# Reading a nanobody interface, swap by swap

The starting design is a 124-residue nanobody (VHH), modelled against a DUF3592 domain-containing protein from Bacillota, or possibly just one domain of it. All structures and binding effects here come from computation, and none has been measured at the bench.

Target sequence: MKKLQINCTQTTQGRVKQLKSKGQDFPTIITVEYEVDSTFYEIRESIKLKSQPIRKGSITIGQKKVAIMGSSSVGSLVKVNYNPDNPSEAYLADNIGKVNV

Starting nanobody: QVQLVESGGSLVQPGGSLRLSCAASGRTDSIGIMGWFRQAPGKEREFVAAINILLGNTNYADSAKGRFTLSRDNTKNTVYLQMNSLKPDDTAVYYCAATLRLTISSSAERYSYWGQGTQVTVSS

A model of the two together, with the target as the first chain:
Amino acid sequence: MKKLQINCTQTTQGRVKQLKSKGQDFPTIITVEYEVDSTFYEIRESIKLKSQPIRKGSITIGQKKVAIMGSSSVGSLVKVNYNPDNPSEAYLADNIGKVNV
Amino acid sequence: QVQLVESGGSLVQPGGSLRLSCAASGRTDSIGIMGWFRQAPGKEREFVAAINILLGNTNYADSAKGRFTLSRDNTKNTVYLQMNSLKPDDTAVYYCAATLRLTISSSAERYSYWGQGTQVTVSS
């Protein structure tokens, strides 16, 4: 991701076209459409997760996995960073985490 | 599925200031762009300004640059047009507009949702 982040210096908004879950043991795949200079582009990423404590009052009783980028639904808007010299090169700005890609 | 309601239009003196508001309701989570157009009697509806709802980027018509500022409410799907240094030529009905498209356009035909308009009159 470091080279991709270096080259993708422009930000636009994209729209979630699809969320595809293949089951409990597989990542959810998010498909996002965005537009640069009147041309539409599409990217797909695995939604990255983080651990969040489950609490009862002040006591941690467990952990759950939640999306680093927050919740998404089809039709909602997300931030897309893209390479202005090659707009097909892009990534979701808020889907950056510790999980290997 | 989206309704837009403008408010804030008034009579003001030349050189005065006015703030217009536009509140969106309904399926607002899918709105990509909101903006303002205006129409003076006998003239075509013209672009004033628009804002990218998620990113906050703005574009202004040349007649608005330096005098008008478009902003948004982070939590309420409301946009504001702050108009300063008003001139008689700014007299018009101001319309809020919205589109599900992802990029700003100055063309009125690209916008699918419109308010009823609010009158701004700049006169001595």

Residues are numbered sequentially along each chain, without an antibody numbering scheme.

The nanobody sets its three binding loops against the target's β-strands. In CDR1, the backbones of Ser30 and Gly32 hydrogen-bond to the target's Arg15 and Gln13, respectively. In CDR2, Asn52 rests against that glutamine, while Leu54 and Leu55 cover the target's Thr11 to Gln13 and Leu77 to Lys79. CDR3 brings Leu100 to the target's Arg15, Leu102 to its Gln13, Gly14, Arg15 and Tyr34, and Thr103 to its Glu35.

Each trial alters the running best, initially this design, and is compared with it.

## Trial 1: Thr103→Ser

This CDR3 swap is predicted to be harmful. Threonine hydrogen-bonds to the target's Glu35 and packs against it, whereas the serine variant has no reliable pose. Serine keeps the hydroxyl but lacks the methyl group, which may help fill the space and orient that hydroxyl. Thr103 stays.

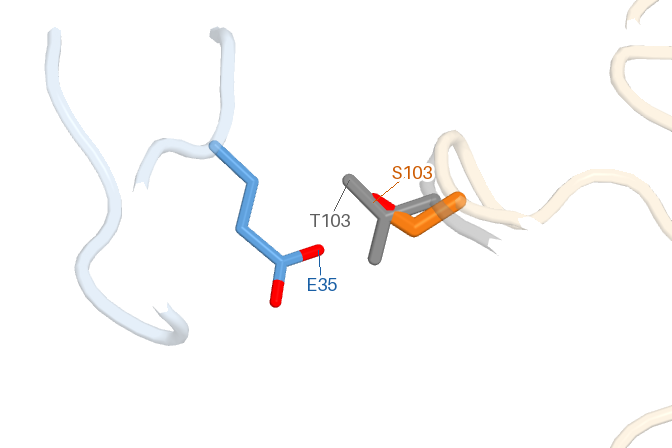
Thr103→Ser beside Glu35, with the old side chain in gray, the new one in orange and the target in blue. Each close-up shows one of several predicted models, with close polar atoms joined by dashes; only those that persist from model to model count as bonds in the text.

## Trial 2: Leu55→Met

With methionine at this CDR2 position, the nanobody is predicted to bind more weakly. Leucine lies against the target's Thr11, Thr12, Gln13 and Lys79, but the variant cannot be placed with confidence. Both side chains are hydrophobic, so leucine's compact, branched shape probably matters. It is retained.

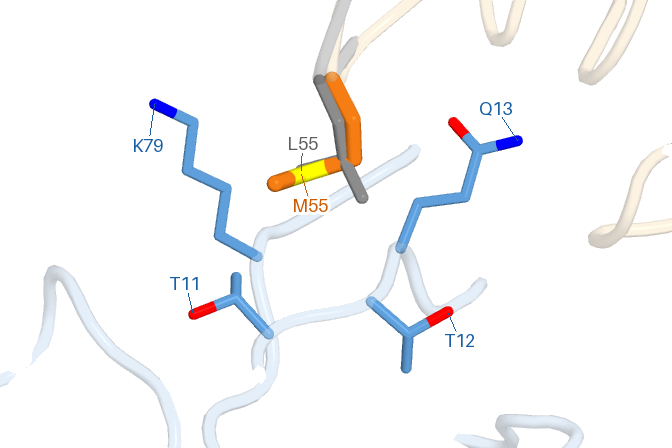
Leu55→Met near the target's Thr11, Thr12, Gln13 and Lys79.

## Trial 3: Arg101→Asn

The swap is predicted to be strongly deleterious and is discarded. Arg101, in CDR3, only grazes the target's Gln13, yet asparagine leaves the pose uncertain. So faint a contact does not explain the loss; arginine may contribute through its charge or by supporting the loop.

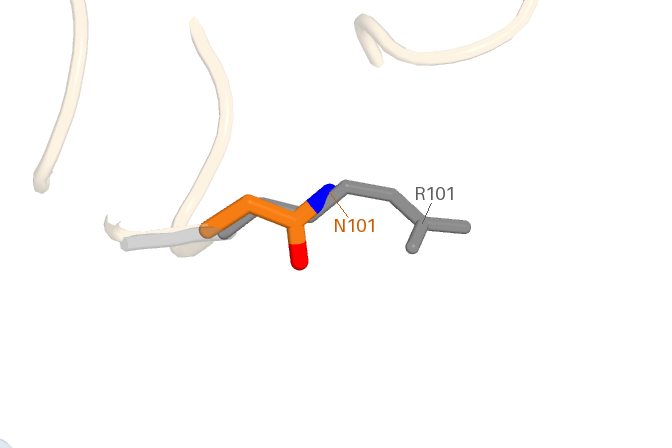
Arg101→Asn laid onto the earlier design's pose, with no target residue close enough to draw.

## Trial 4: Asp29→Phe

Phenylalanine here in CDR1 is predicted to be helpful. Aspartate merely brushes the target's Gly75, Ser76 and Leu77, while the ring packs against Gly75 and Ser76. Small residues leave the backbone accessible, plausibly offering a surface that suits a flat ring better than a water-loving carboxylate.

The gain comes even though the nanobody's Leu54 loses a backbone hydrogen bond to the target's Gln13 and Leu55 stops packing there. This variant becomes the running best.

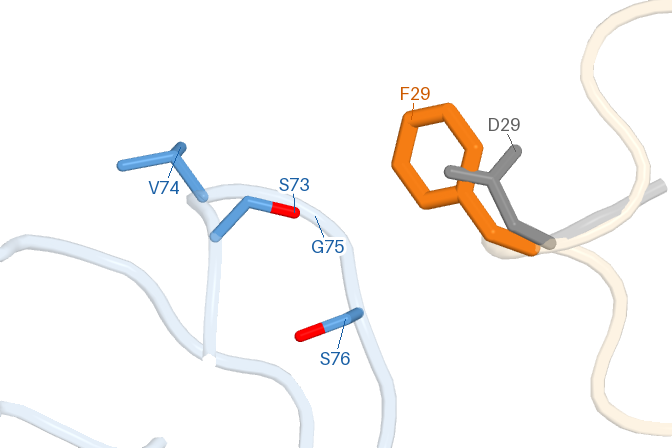
Asp29→Phe alongside the target's Ser73, Val74, Gly75 and Ser76.

## Trial 5: Leu100→Trp

Enlarging this CDR3 residue is predicted to be neutral. Either amino acid hydrogen-bonds to the target's Arg15 through its backbone, which may explain why the side chain matters little. Elsewhere, the nanobody's Ile53 gains packing on the target's Leu77 and Leu54 recovers its bond to Gln13, without net benefit. The running best keeps leucine.

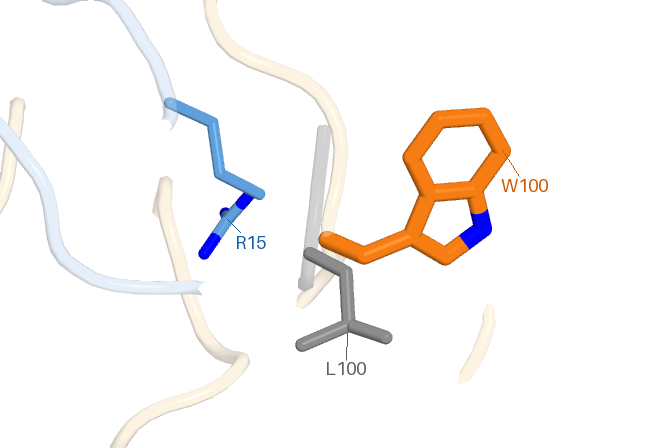
Leu100→Trp next to the target's Arg15.

## Trial 6: Thr103→Asp

The variant is predicted to bind more weakly. Like threonine, aspartate packs against the target's Glu35, but it brings negative charges close together, a likely penalty. The nanobody's Phe29 also slips off the target's Ser76. A new salt bridge from its Arg101 to Glu35 and a restored Leu54 backbone bond to Gln13 apparently cannot compensate, so the swap is dropped.

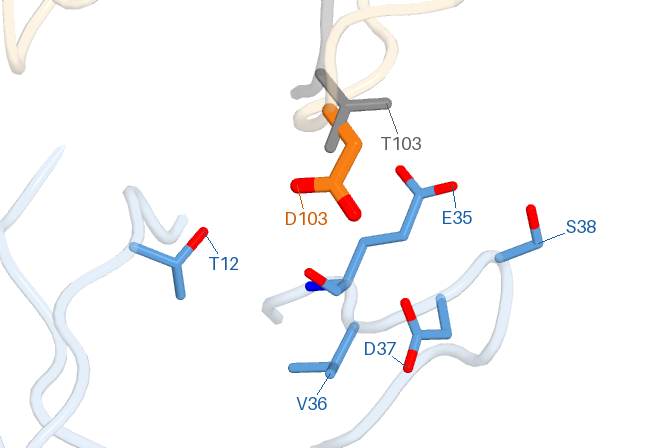
Thr103→Asp with the target's Thr12 and Glu35 through Ser38.

## Trial 7: Thr103→Pro

Proline is predicted to be very harmful. In place of threonine's packing against the target's Glu35, there is no dependable arrangement to inspect. Proline removes both the hydroxyl and the backbone NH and restricts the chain, so it may distort CDR3. The running best is unchanged.

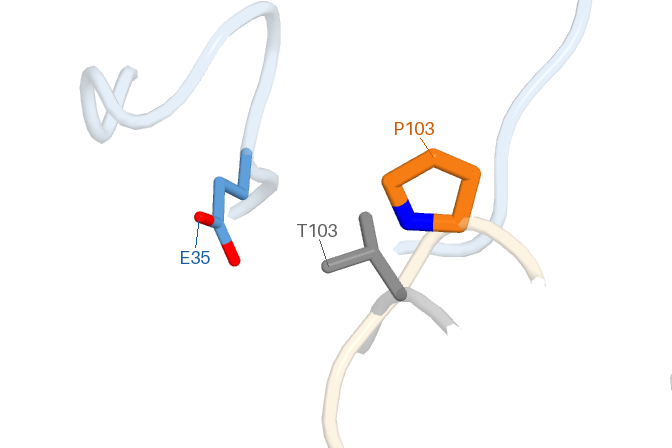
Thr103→Pro facing the target's Glu35.

## Trial 8: Leu102→Tyr

This CDR3 variant is predicted to bind far more weakly and is set aside. Leucine packs against the target's Gln13, Arg15 and Tyr34 while its backbone hydrogen-bonds to Gln13. Tyrosine yields no trustworthy pose, perhaps because a long, rigid ring cannot fit that space with the backbone bond intact.

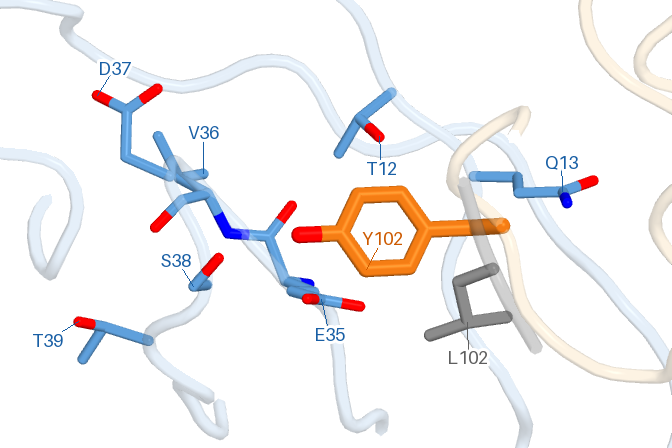
Leu102→Tyr laid onto the earlier design's pose, near the target's Thr12, Gln13 and Glu35 through Thr39.

## Trial 9: Ile33→Gln and Thr103→His

Together, these swaps are predicted to be deleterious. In CDR1, residue 33 hardly reaches the target's Gln13 before or after. Histidine preserves threonine's packing against the target's Glu35 and hydrogen-bonds to that residue's backbone.

The nanobody's Leu54 and Leu55 gain backbone bonds to the target's Gln13, and Leu55 packs there again. However, Phe29 loses its packing on the target's Ser76, and Leu102 its packing on Arg15. Added hydrogen bonds need not mean a better design. Neither swap can be blamed alone, and neither is kept.

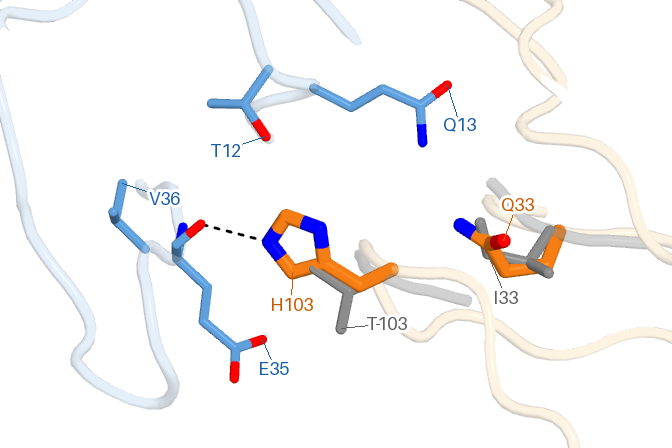
Ile33→Gln and Thr103→His with the target's Thr12, Gln13, Glu35 and Val36.

## Trial 10: Ser30→Val and Leu102→Asn

The pair is predicted to be severely harmful. Beforehand, Ser30's backbone bonds to the target's Arg15 and Leu102 nestles among its Gln13, Arg15 and Tyr34; afterward, the placement is unreliable. Polar asparagine may replace leucine's packing poorly, and branched valine may strain CDR1, but their effects cannot be separated. Both are discarded.

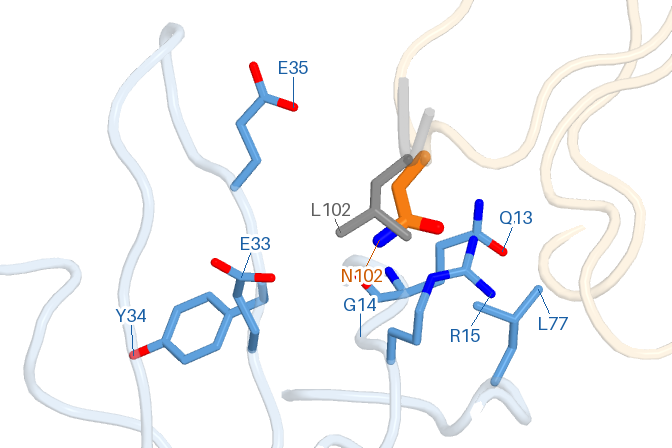
Leu102→Asn laid onto the earlier design's pose, among the target's Gln13 to Arg15, Glu33 to Glu35, and Leu77.

## Trial 11: Leu55→Gly and Leu102→Tyr

Much weaker binding is predicted, and the running best stands. No convincing pose emerges. Glycine removes the side chain that covers the target's Thr11, Thr12 and Lys79, while tyrosine replaces the leucine beside its Tyr34. Tyrosine alone causes a large predicted loss in trial 8, so this result says little about glycine.

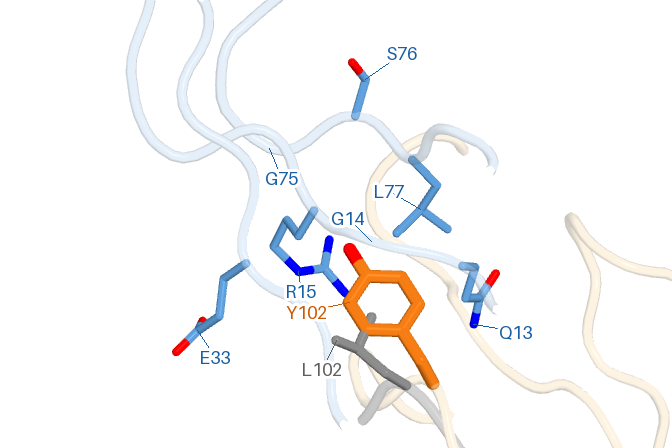
Leu102→Tyr laid onto the earlier design's pose, with the target's Gln13 to Arg15, Glu33, and Gly75 to Leu77.

## Trial 12: Ser30→Gly and Gly32→Ala

These CDR1 swaps are predicted to be beneficial. Gly30 preserves serine's backbone bond to the target's Arg15. In the running best, Gly32 only skims the target's Gln13 and Leu77; alanine packs against Leu77 and makes a backbone bond to Gln13.

Farther away, the nanobody's Asn52 and the backbone of Leu54 gain hydrogen bonds to the target's Gln13, and Arg110 in CDR3 forms a salt bridge with its Glu35. Flexibility at 30 and an added methyl at 32 may seat the loop better, though the credit belongs to the pair. Both join Phe29 in the new running best.

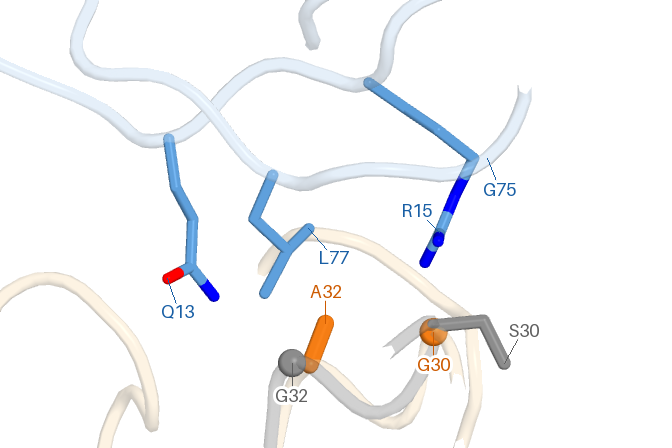
Ser30→Gly and Gly32→Ala against the target's Gln13, Arg15, Gly75 and Leu77.

## Trial 13: Ile33→Leu

Exchanging these isomers is predicted to be highly deleterious. Each makes only glancing contact with the target's Gln13, so the interface offers no explanation. Isoleucine, which branches closer to the backbone, may support the shape of CDR1. It remains in place.

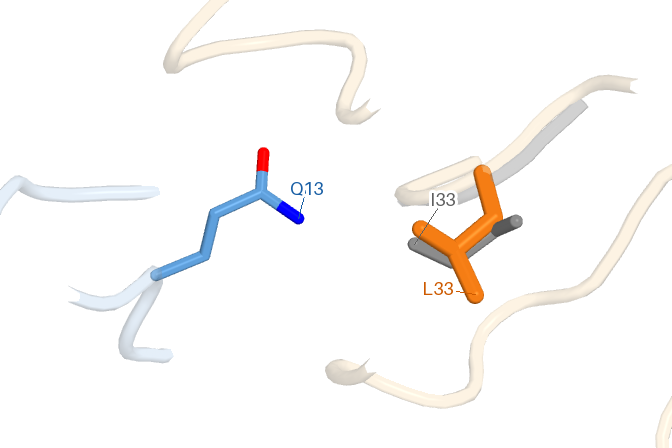
Ile33→Leu near the target's Gln13.

## Trial 14: Leu102→Phe

The nanobody is predicted to bind much more weakly with phenylalanine. Leucine packs against the target's Gln13, Gly14, Arg15 and Tyr34 and makes a backbone bond to Gln13, whereas the variant's position is unresolved. Since a ring fares badly with or without tyrosine's hydroxyl, bulk and shape are the likelier problem. Leu102 stays.

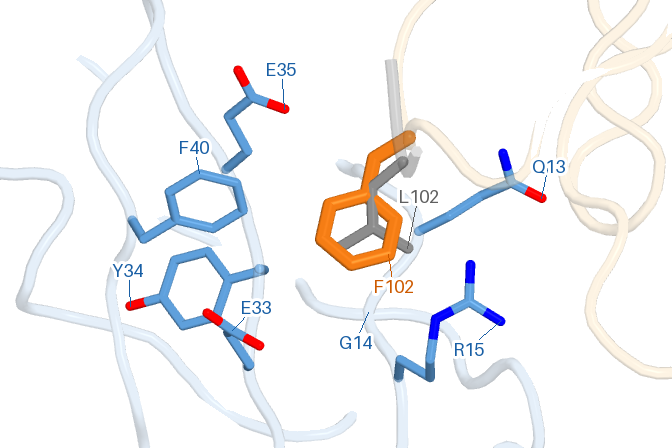
Leu102→Phe amid the target's Gln13 to Arg15, Glu33 to Glu35, and Phe40.

## Trial 15: Thr103→Glu

Glutamate is predicted to be very harmful and is not adopted. Threonine hydrogen-bonds to and packs against the target's Glu35, but the variant cannot be confidently positioned. Charge repulsion is plausible, as with aspartate. The losses with uncharged replacements suggest that threonine's particular shape counts too.

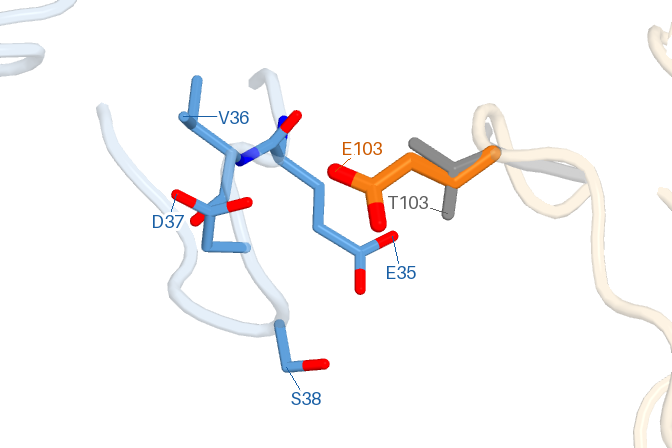
Thr103→Glu laid onto the earlier design's pose, beside the target's Glu35 through Ser38.

## Trial 16: Ile31→Met

This CDR1 swap is predicted to be harmless, though it brings no advantage. Both side chains sit at the fringe of the target's Leu77, presumably too loosely for their shapes to matter. The running best retains isoleucine.

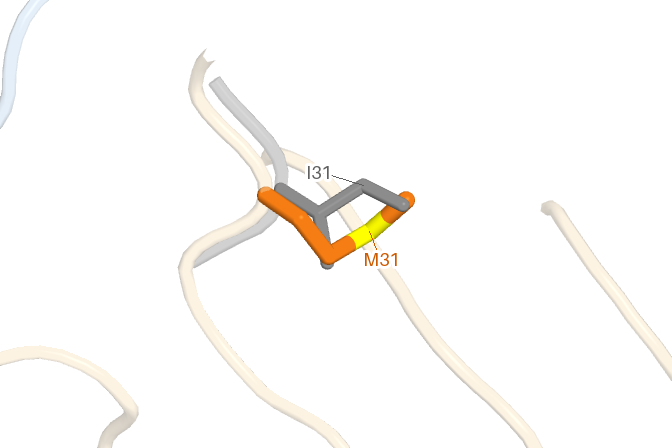
Ile31→Met, with no target residue near enough to be drawn.

## Trial 17: Leu54→Ile

Isoleucine at this CDR2 position is predicted to be strongly deleterious. Leucine spans the target's Gln13, Leu77, Val78 and Lys79 and bonds to Gln13 through its backbone. Isoleucine keeps only the packing on Leu77, and the nanobody's Arg110 loses its salt bridge to the target's Glu35. Moving the branch toward the backbone probably spoils the fit, so Leu54 is kept.

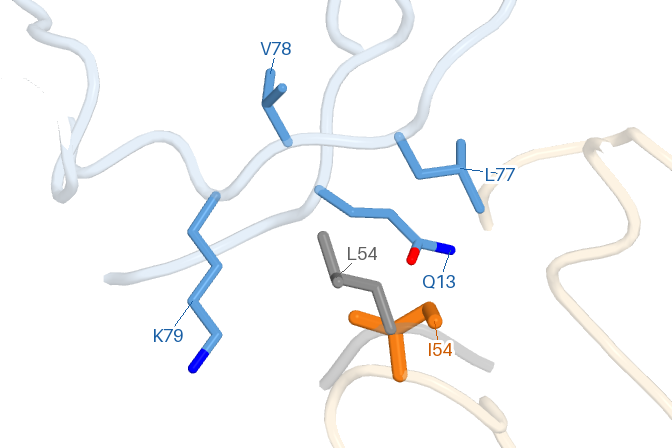
Leu54→Ile with the target's Gln13, Leu77, Val78 and Lys79.

## Trial 18: Asn52→Ala

With this CDR2 residue shortened, the nanobody is predicted to bind more tightly. Alanine gives up asparagine's hydrogen bond to the target's Gln13 but still packs against it, and the nanobody's Leu55 gains a backbone bond to the same glutamine. The smaller side chain may let the loop settle more favorably while avoiding the cost of stripping water from an amide. Ala52 enters the running best.

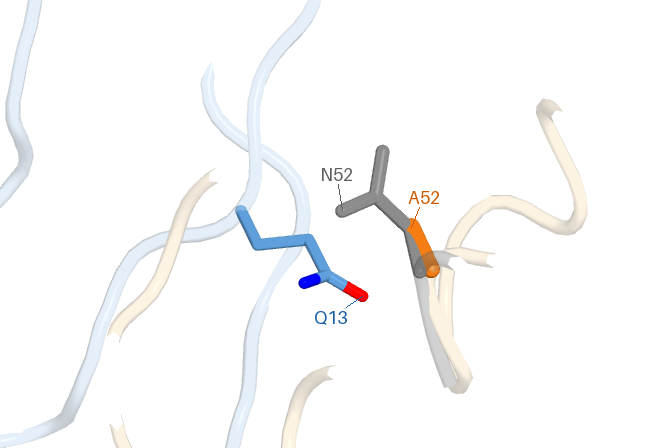
Asn52→Ala beside the target's Gln13.

## Trial 19: Leu55→Phe and Leu100→Phe

The combination is predicted to be harmful and is not carried forward. Phe55 packs against the target's Thr11, Thr12, Gln13 and Lys79 as leucine does, but loses the backbone bond to Gln13. Phe100 keeps the backbone bond to the target's Arg15. Because position 100 tolerates tryptophan in trial 5, suspicion falls on 55, although this trial does not isolate it.

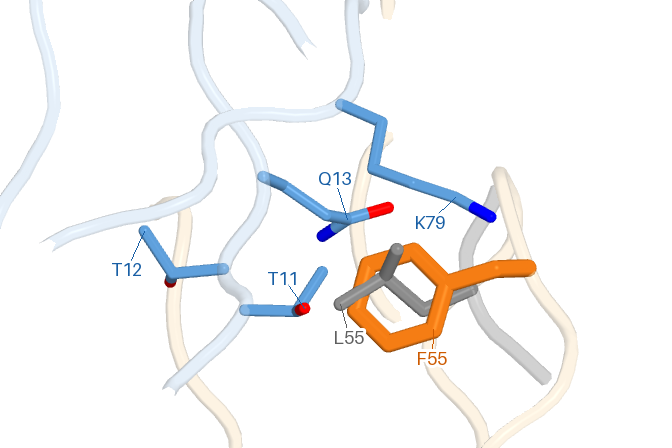
Leu55→Phe against the target's Thr11, Thr12, Gln13 and Lys79.

## The resulting design

The overall best comes from trial 18 and carries Asp29→Phe, Ser30→Gly, Gly32→Ala and Asn52→Ala. It is predicted to bind far more tightly than the starting design, with a confidently modelled interface.

Final nanobody: QVQLVESGGSLVQPGGSLRLSCAASGRTFGIAIMGWFRQAPGKEREFVAAIAILLGNTNYADSAKGRFTLSRDNTKNTVYLQMNSLKPDDTAVYYCAATLRLTISSSAERYSYWGQGTQVTVSS

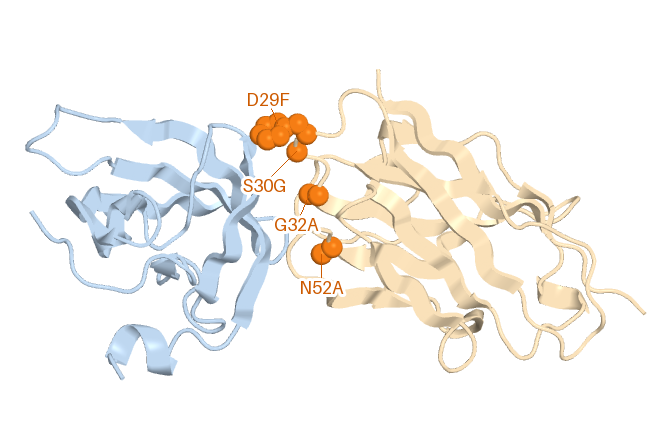
The whole final complex, with the target pale blue, the nanobody pale orange and side chains that differ from the start as orange spheres.

## What this target wants from a binder

The predictions favor a binder whose backbone can reach the target's Gln13 and Arg15. Nanobody residues 32, 53, 54, 55 and 102 make backbone hydrogen bonds to the glutamine, and 30 and 100 to the arginine. Small side chains seem to suit this close approach: alanine at 52, and glycine at 30 paired with alanine at 32.

For packing, they favor leucine at binder position 54 over the target's Leu77 to Lys79, at 55 over its Thr11 to Gln13, and at 102 beside its Tyr34. A phenylalanine at binder position 29 suits the surface at the target's Gly75. The target's Glu35 is best met by the nanobody's Thr103, with Arg110 supplying an opposite charge.

The predictions argue against rings at binder position 102, acids or proline at 103, and even conservative swaps at 33, 54, 55 and 103. Arg101, like Ile33, appears worth keeping despite little direct contact, while positions 31 and 100 tolerate the single swaps tried. Throughout, side-chain shape appears to matter as much as chemical class.